User: What chemical problem does this site on a Flavobacteriaceae universal stress protein pose for a 94-residue minibinder?

Target: MKNILIPIEFNSNEQKLIDQGIKLAEQFNSKIWLVHIAAPEPDFVPYIGGSDPNNERERRALELKKEHKILQDYSHTINNKGVNASSLLVQGPTVETLLFEVEKLHIDLIIMGNNKHSFIYKVFLESVSNEIVKKSKIPVLLVPLES

Starting binder: MEGLNFMRIRDFKTAEDRRELYKKLKKAGDRTIFIVPGGPGFDEKRLKELVKALLKLGQPPFVIFLDDDDDINIDDLKKDLEDFLDELKKNKNQ

Predicted structure:
Amino acid sequence: MKNILIPIEFNSNEQKLIDQGIKLAEQFNSKIWLVHIAAPEPDFVPYIGGSDPNNERERRALELKKEHKILQDYSHTINNKGVNASSLLVQGPTVETLLFEVEKLHIDLIIMGNNKHSFIYKVFLESVSNEIVKKSKIPVLLVPLES
Amino acid sequence: MEGLNFMRIRDFKTAEDRRELYKKLKKAGDRTIFIVPGGPGFDEKRLKELVKALLKLGQPPFVIFLDDDDDINIDDLKKDLEDFLDELKKNKNQ
């Protein structure tokens, strides 16, 4: 177990995923990769109501920079606890890009969360259709997020 | 500490089977779920190491195999991991 990937979506429950990753990384001396897959660059379609397309591009760029900084702060906190961690922000289609990074980074485990009420239902009804779980060639640890 | 649970998705083929699976997972509550793709290239040694790590953390997983491939002897795997869990319990009670 050398490389653990944790997809980050900037919601309120990510610390539980990070804590799980730290506990496992300490046992295996693993590196943690915090990865955010941002939406691809949109084609320009002017908003009705006077939005300037150049202002929207600048807003998107600032948003990505802010997200990358938050992600780096997470990895720095993990490093301060004595666990090797890096952050990565990539634009692209979520599932395809994530699976590409899994291969590129030689990931041995994916740790991701779900709402415990919806996750159990999703796993049952979408046992073949959860695209990350279905398409992953490596194990996935699902951490229930308390509500 | 609850014990280990292992299942294969292929064992839940009918609508009634899937309803029973859903009920079991709802009762599992806040347990960690470990999803294993199975099939060609499956690394049983790595699976055992991961499950043992979770057991040491007091987080016995619900392990789900997604692939229909029968290369894995689940009964032998379950027994090995249950023996490990029993040893952990003995050490904590001493």

Expert: The binder must pair with a strand's backbone while covering greasy side chains bordered by charges. Initially, binder I33 and I35 hydrogen-bond to target L142 and V140, with binder helices on either side. All structures and outcomes here are computed predictions, not binding measurements.

User: What does L21→F do in the binder's first helix?

Expert: Predicted binding is essentially unchanged. Leucine touches target F124, whereas phenylalanine meets V128, trading one hydrophobic partner for another. The starting design remains the baseline.

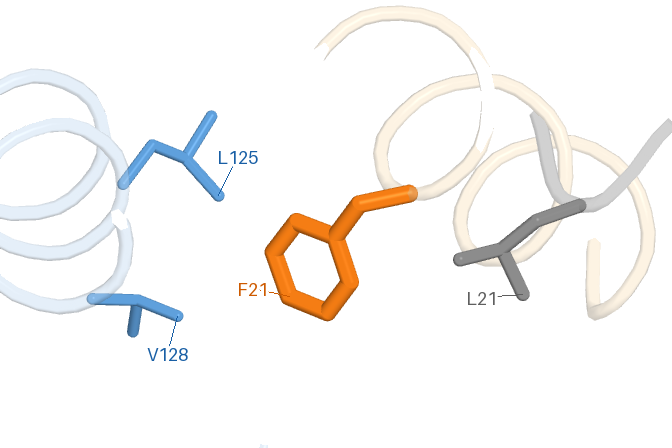
L21→F near target L125 and V128, with the old binder overlaid on the new pose, the old side chain gray, the new orange and the target blue. In every panel, a dashed line is a polar contact in that particular model; a bond that most other predictions lack is treated as absent in the text.

User: And F34→N/I35→T/P37→A, along the second strand and following loop?

Expert: The modelled interface holds level, so the baseline stays. The smaller residues only graze the target, and position 35 loses its backbone bond. However, the binder shifts, bringing its I9 against target F124 and its F42 against target K137, which may compensate.

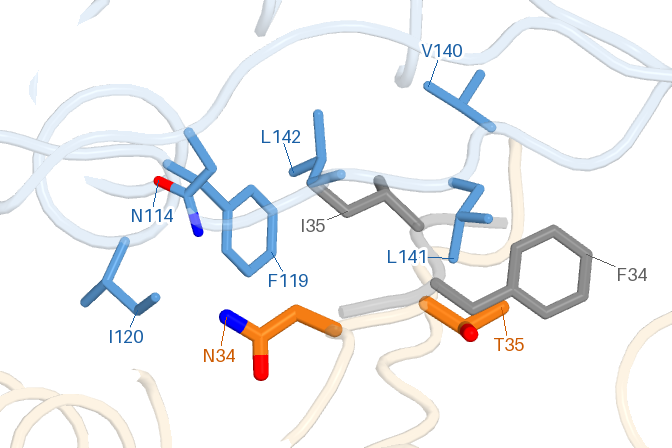
I35→T and F34→N with target V140, L141 and L142, the old binder overlaid on the new pose.

User: What about A53→Q/L57→H/L66→S?

Expert: This variant is predicted to bind worse and is dropped. In the second helix, Q53 loses alanine's backbone hydrogen bond to target Q27, and H57 moves from target K23 to Q27. Loop residue S66 gives up target V133. Each mutation adds polarity, but their effects cannot be separated.

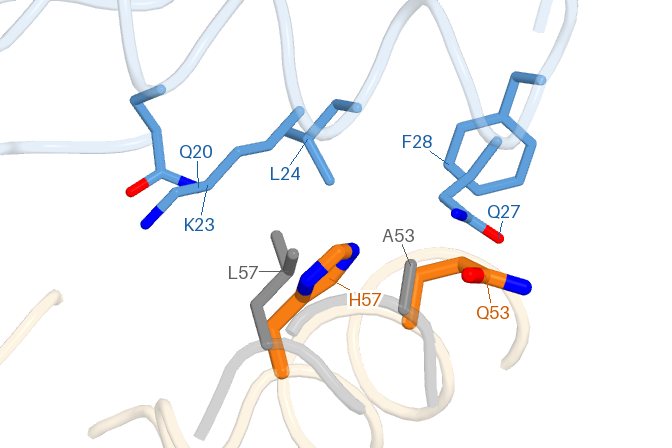
A53→Q and L57→H with target K23, Q27 and F28.

User: How does Y22→I/I35→Y/A53→H fare?

Expert: It brings a large predicted loss and is discarded. The original residues touch target Y121, V133/L142 and F28, respectively, but the variant cannot be placed reliably. Rings at binder positions 35 and 53 might crowd the interface.

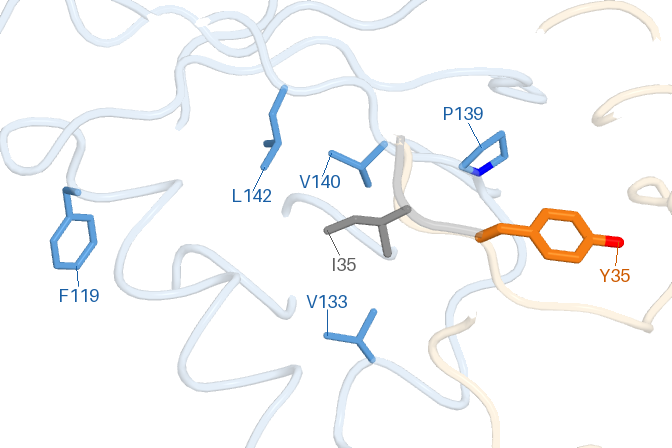
I35→Y with target V133, V140 and L142.

User: What happens with P37→D alone?

Expert: It is predicted to destabilize the complex severely, so proline stays. That ring rests against target K137 and I138; with aspartate, no dependable arrangement emerges. Despite the nearby lysine, a charge may be costly beside these nonpolar groups.

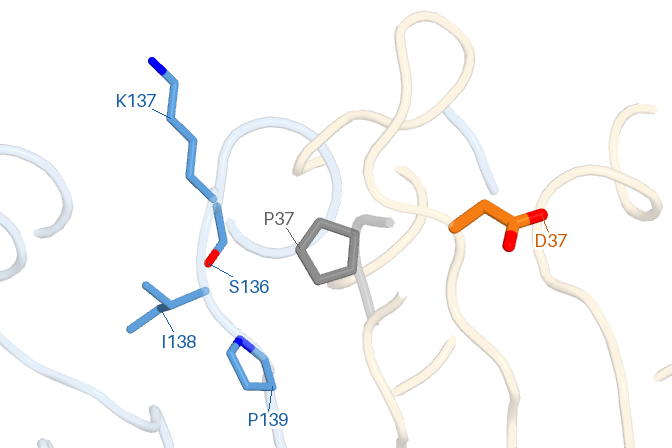
P37→D beside target K137 and I138, with the variant overlaid on the earlier pose.

User: And T32→V, just before the second strand?

Expert: That is a predicted gain, and it becomes the baseline. Valine keeps threonine's contact with target L141 and adds V143. Replacing a hydroxyl with a methyl preserves shape and plausibly suits these greasy neighbors. Binder F12 also reaches target V128 and S129.

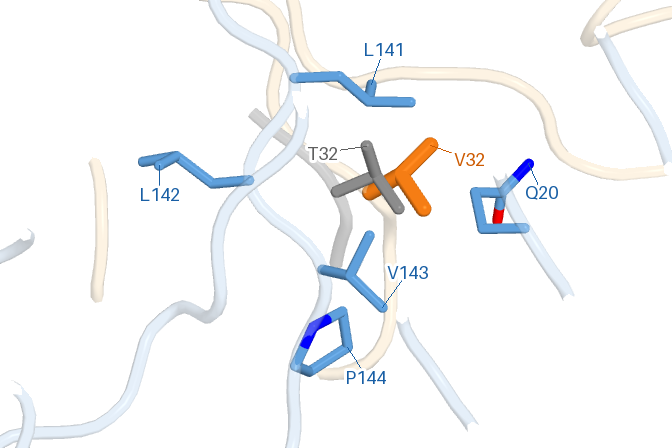
T32→V with target L141 and V143.

User: What does L57→Y do?

Expert: The modelled interface deteriorates, so leucine stays. Tyrosine still touches target K23 and adds a hydrogen bond to its backbone, but binder A53 loses its bond to target Q27, and binder F12 disengages. Accommodating the ring may cost more than the new bond returns.

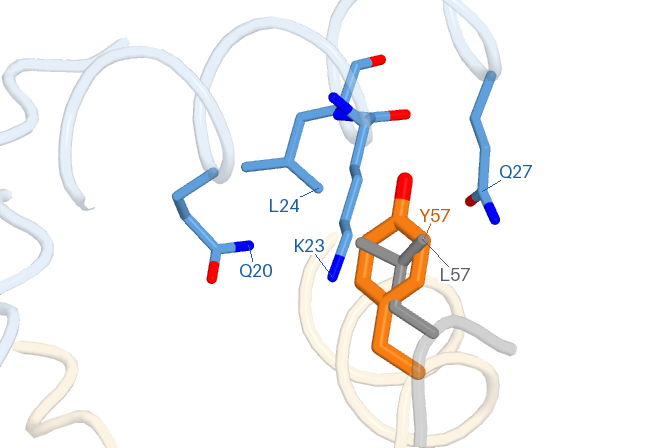
L57→Y with target K23 and Q27.

User: How about F12→S/P37→I/K56→L?

Expert: There is no appreciable predicted change, and the baseline stands. S12 releases target V128 and S129, I37 moves from target K137/I138 to P139, and position 56 still only brushes target Q27. New contacts from binder L50 to target L24 and L109 may offset the losses.

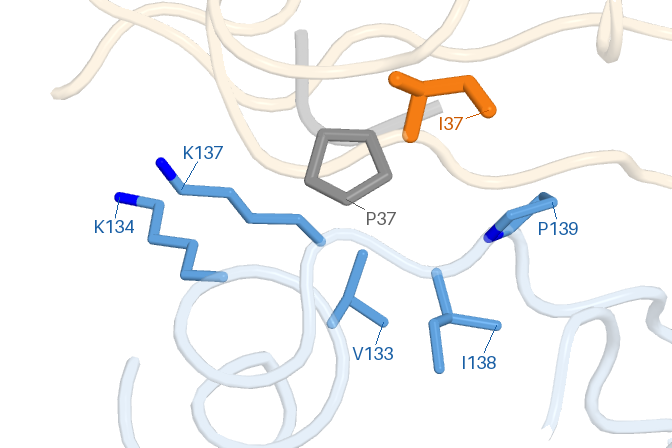
P37→I with target K137, I138 and P139.

User: What comes of L4→I/F34→V/L50→I?

Expert: The variant is predicted to bind better and becomes the baseline. Position 4 has no stable contact either way. V34 gives up phenylalanine's packing against target L109, P139 and L141, while I50 keeps target M1 and exchanges F28 for P139. The binder resettles, losing the contacts made by its F12 and the one to target V143, but its Y22 meets target I120 and its D30 forms a salt bridge with target K116. Reduced bulk may allow this, though no single mutation can be credited.

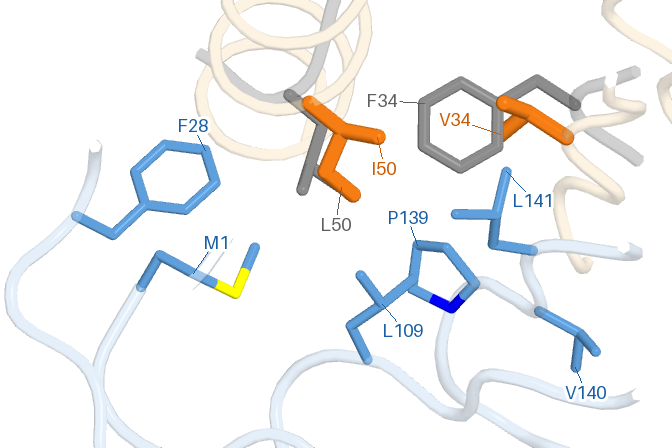
L50→I and F34→V with target M1, P139 and L141.

User: And L57→A?

Expert: Predicted binding hardly moves, and the mutation is not kept. Alanine loses target K23 and only skims Q27, suggesting that leucine's contact is dispensable.

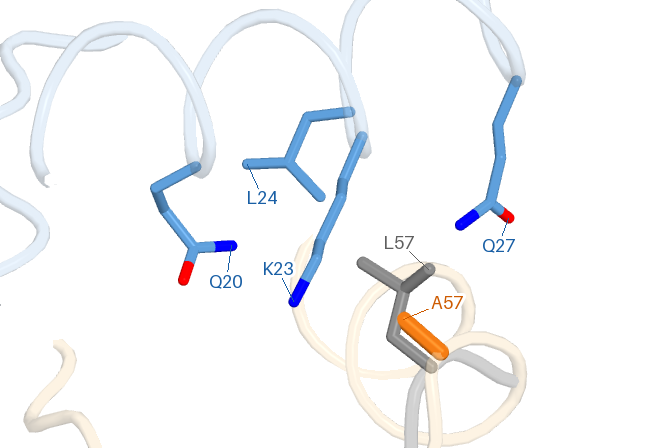
L57→A with target K23 and Q27.

User: What about E49→N, in the same helix?

Expert: The modelled interface is comparable, leaving the baseline intact. Asparagine touches target F28 as glutamate does, so the charge seems unnecessary. Binder R46 additionally meets target I138.

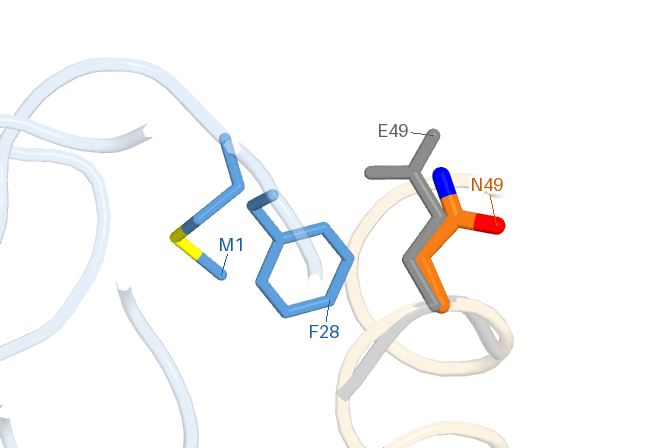
E49→N with target M1 and F28.

User: How does I33→V/V34→L/P40→S turn out?

Expert: It is predicted to bind far worse and is rejected. The binder sits differently, position 33 loses its backbone bond and packing with target L142, and none of the mutated residues holds a lasting contact. Leucine favors strands less than valine does, which might contribute.

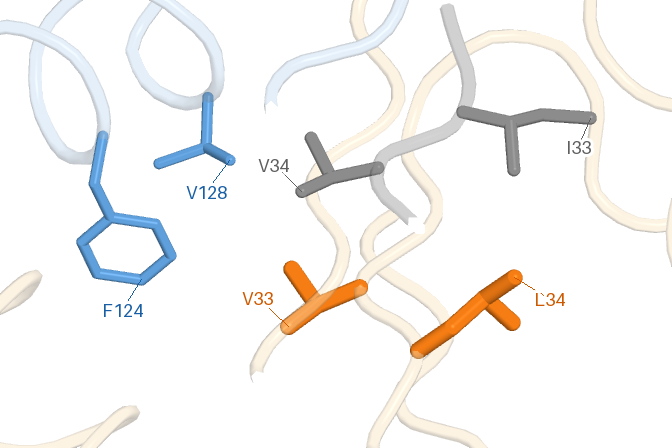
I33→V and V34→L with target F124 and V128, the old binder overlaid on the new pose.

User: And I33→V/E49→N/L57→A?

Expert: Together they are neutral in the prediction, so the baseline holds. V33 retains the backbone bond to target L142 without the side-chain packing, N49 still meets target F28, and A57 grazes target Q27. This points toward V34→L or P40→S in the previous step's loss.

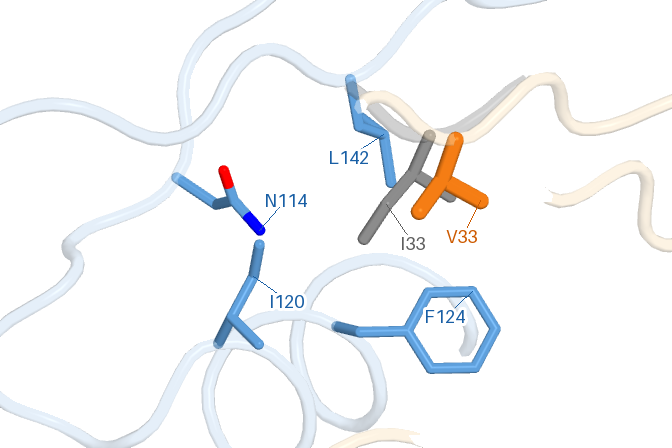
I33→V with target F124 and L142.

User: What does the loop mutation F12→M do?

Expert: Predicted binding stays similar, and it is not carried forward. Methionine reaches target S129, where the baseline's phenylalanine has no regular partner. But the binder shifts, losing contacts with target I120 and K116, apparently an even trade.

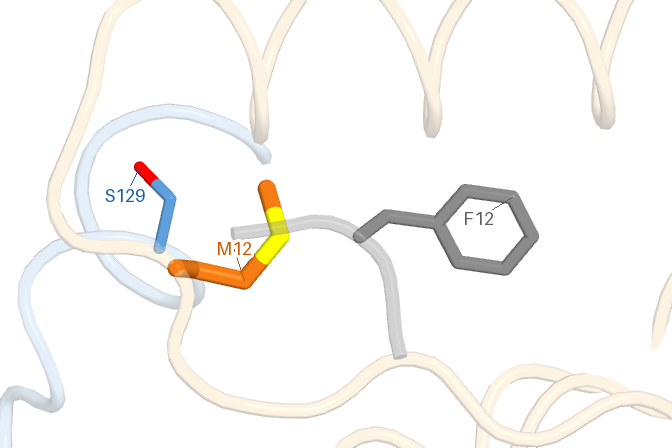
F12→M with target S129, the old binder overlaid on the new pose.

User: What about L21→K/Y22→W/L25→P in the first helix?

Expert: The modelled interface deteriorates sharply, so the baseline stays. Position 21 loses target F124, positions 22 and 25 lose target I120, and the shifted binder breaks its salt bridge to target K116. Lysine puts charge on a greasy face and proline can disrupt a helix, but neither is tested alone.

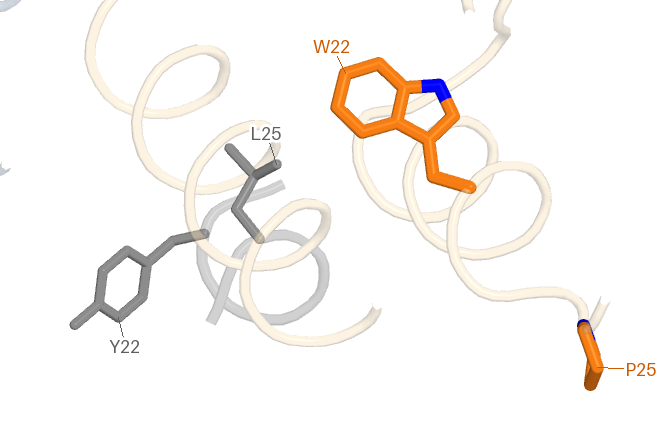
Y22→W and L25→P, with the old binder overlaid on the new pose and no target residue close enough to draw.

User: And V34→L/P37→L/A53→L?

Expert: The predicted loss is large, and the variant is set aside. Baseline P37 lies against target K137 through P139, A53 against target F28, and V34 lightly against the target strand. With the leucines, placement is too uncertain to assign contacts. Crowding is possible, although the larger F34 and I37 are tolerated in other backgrounds.

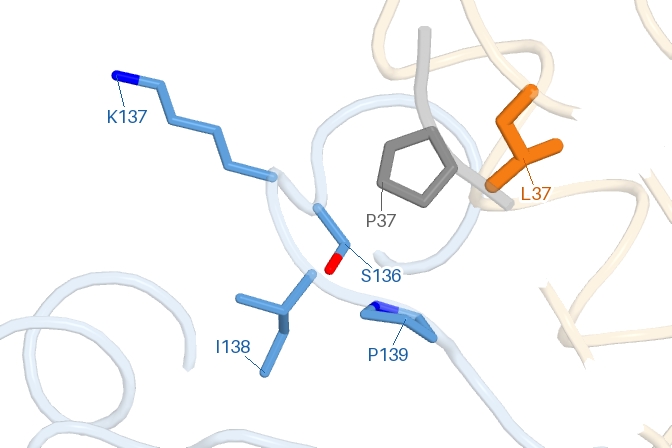
P37→L beside target K137, I138 and P139, with the variant overlaid on the earlier pose.

User: Which design comes out best overall?

Expert: The one carrying L4→I/T32→V/F34→V/L50→I, which has a confidently modelled interface and is predicted to bind better than the start.

Final binder: MEGINFMRIRDFKTAEDRRELYKKLKKAGDRVIVIVPGGPGFDEKRLKEIVKALLKLGQPPFVIFLDDDDDINIDDLKKDLEDFLDELKKNKNQ

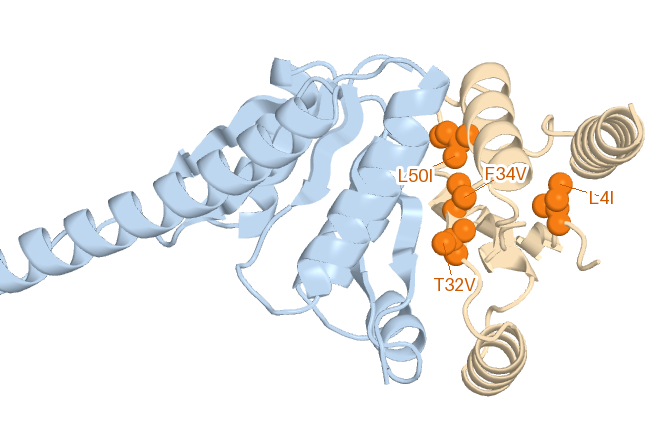
The final complex, with the target pale blue, the binder pale orange and the mutated side chains as orange spheres.

User: What does this target want from a binder?

Expert: The predictions favor a strand whose positions 33 and 35 pair with target L142 and V140, carrying branched nonpolar side chains. Valine at binder position 32, against target L141, is the only individually demonstrated gain in the models, while V34 and I50 are favored as part of a group.

On one flank, hydrophobic binder L21, Y22 and L25 cover target F124 and I120, and acidic D30 meets target K116. On the other, binder P37 fits target K137 through P139, R46 pairs with target D108, and small A53 sits against target F28. Binder positions 12 and 49 appear flexible, and 57 accepts alanine.

The predictions argue against aspartate at binder position 37 and tyrosine at 57. Leucine at 34, tyrosine at 35, larger residues at 53, and lysine or proline on the first helix's contact face also merit caution, though that evidence comes only from combined mutations.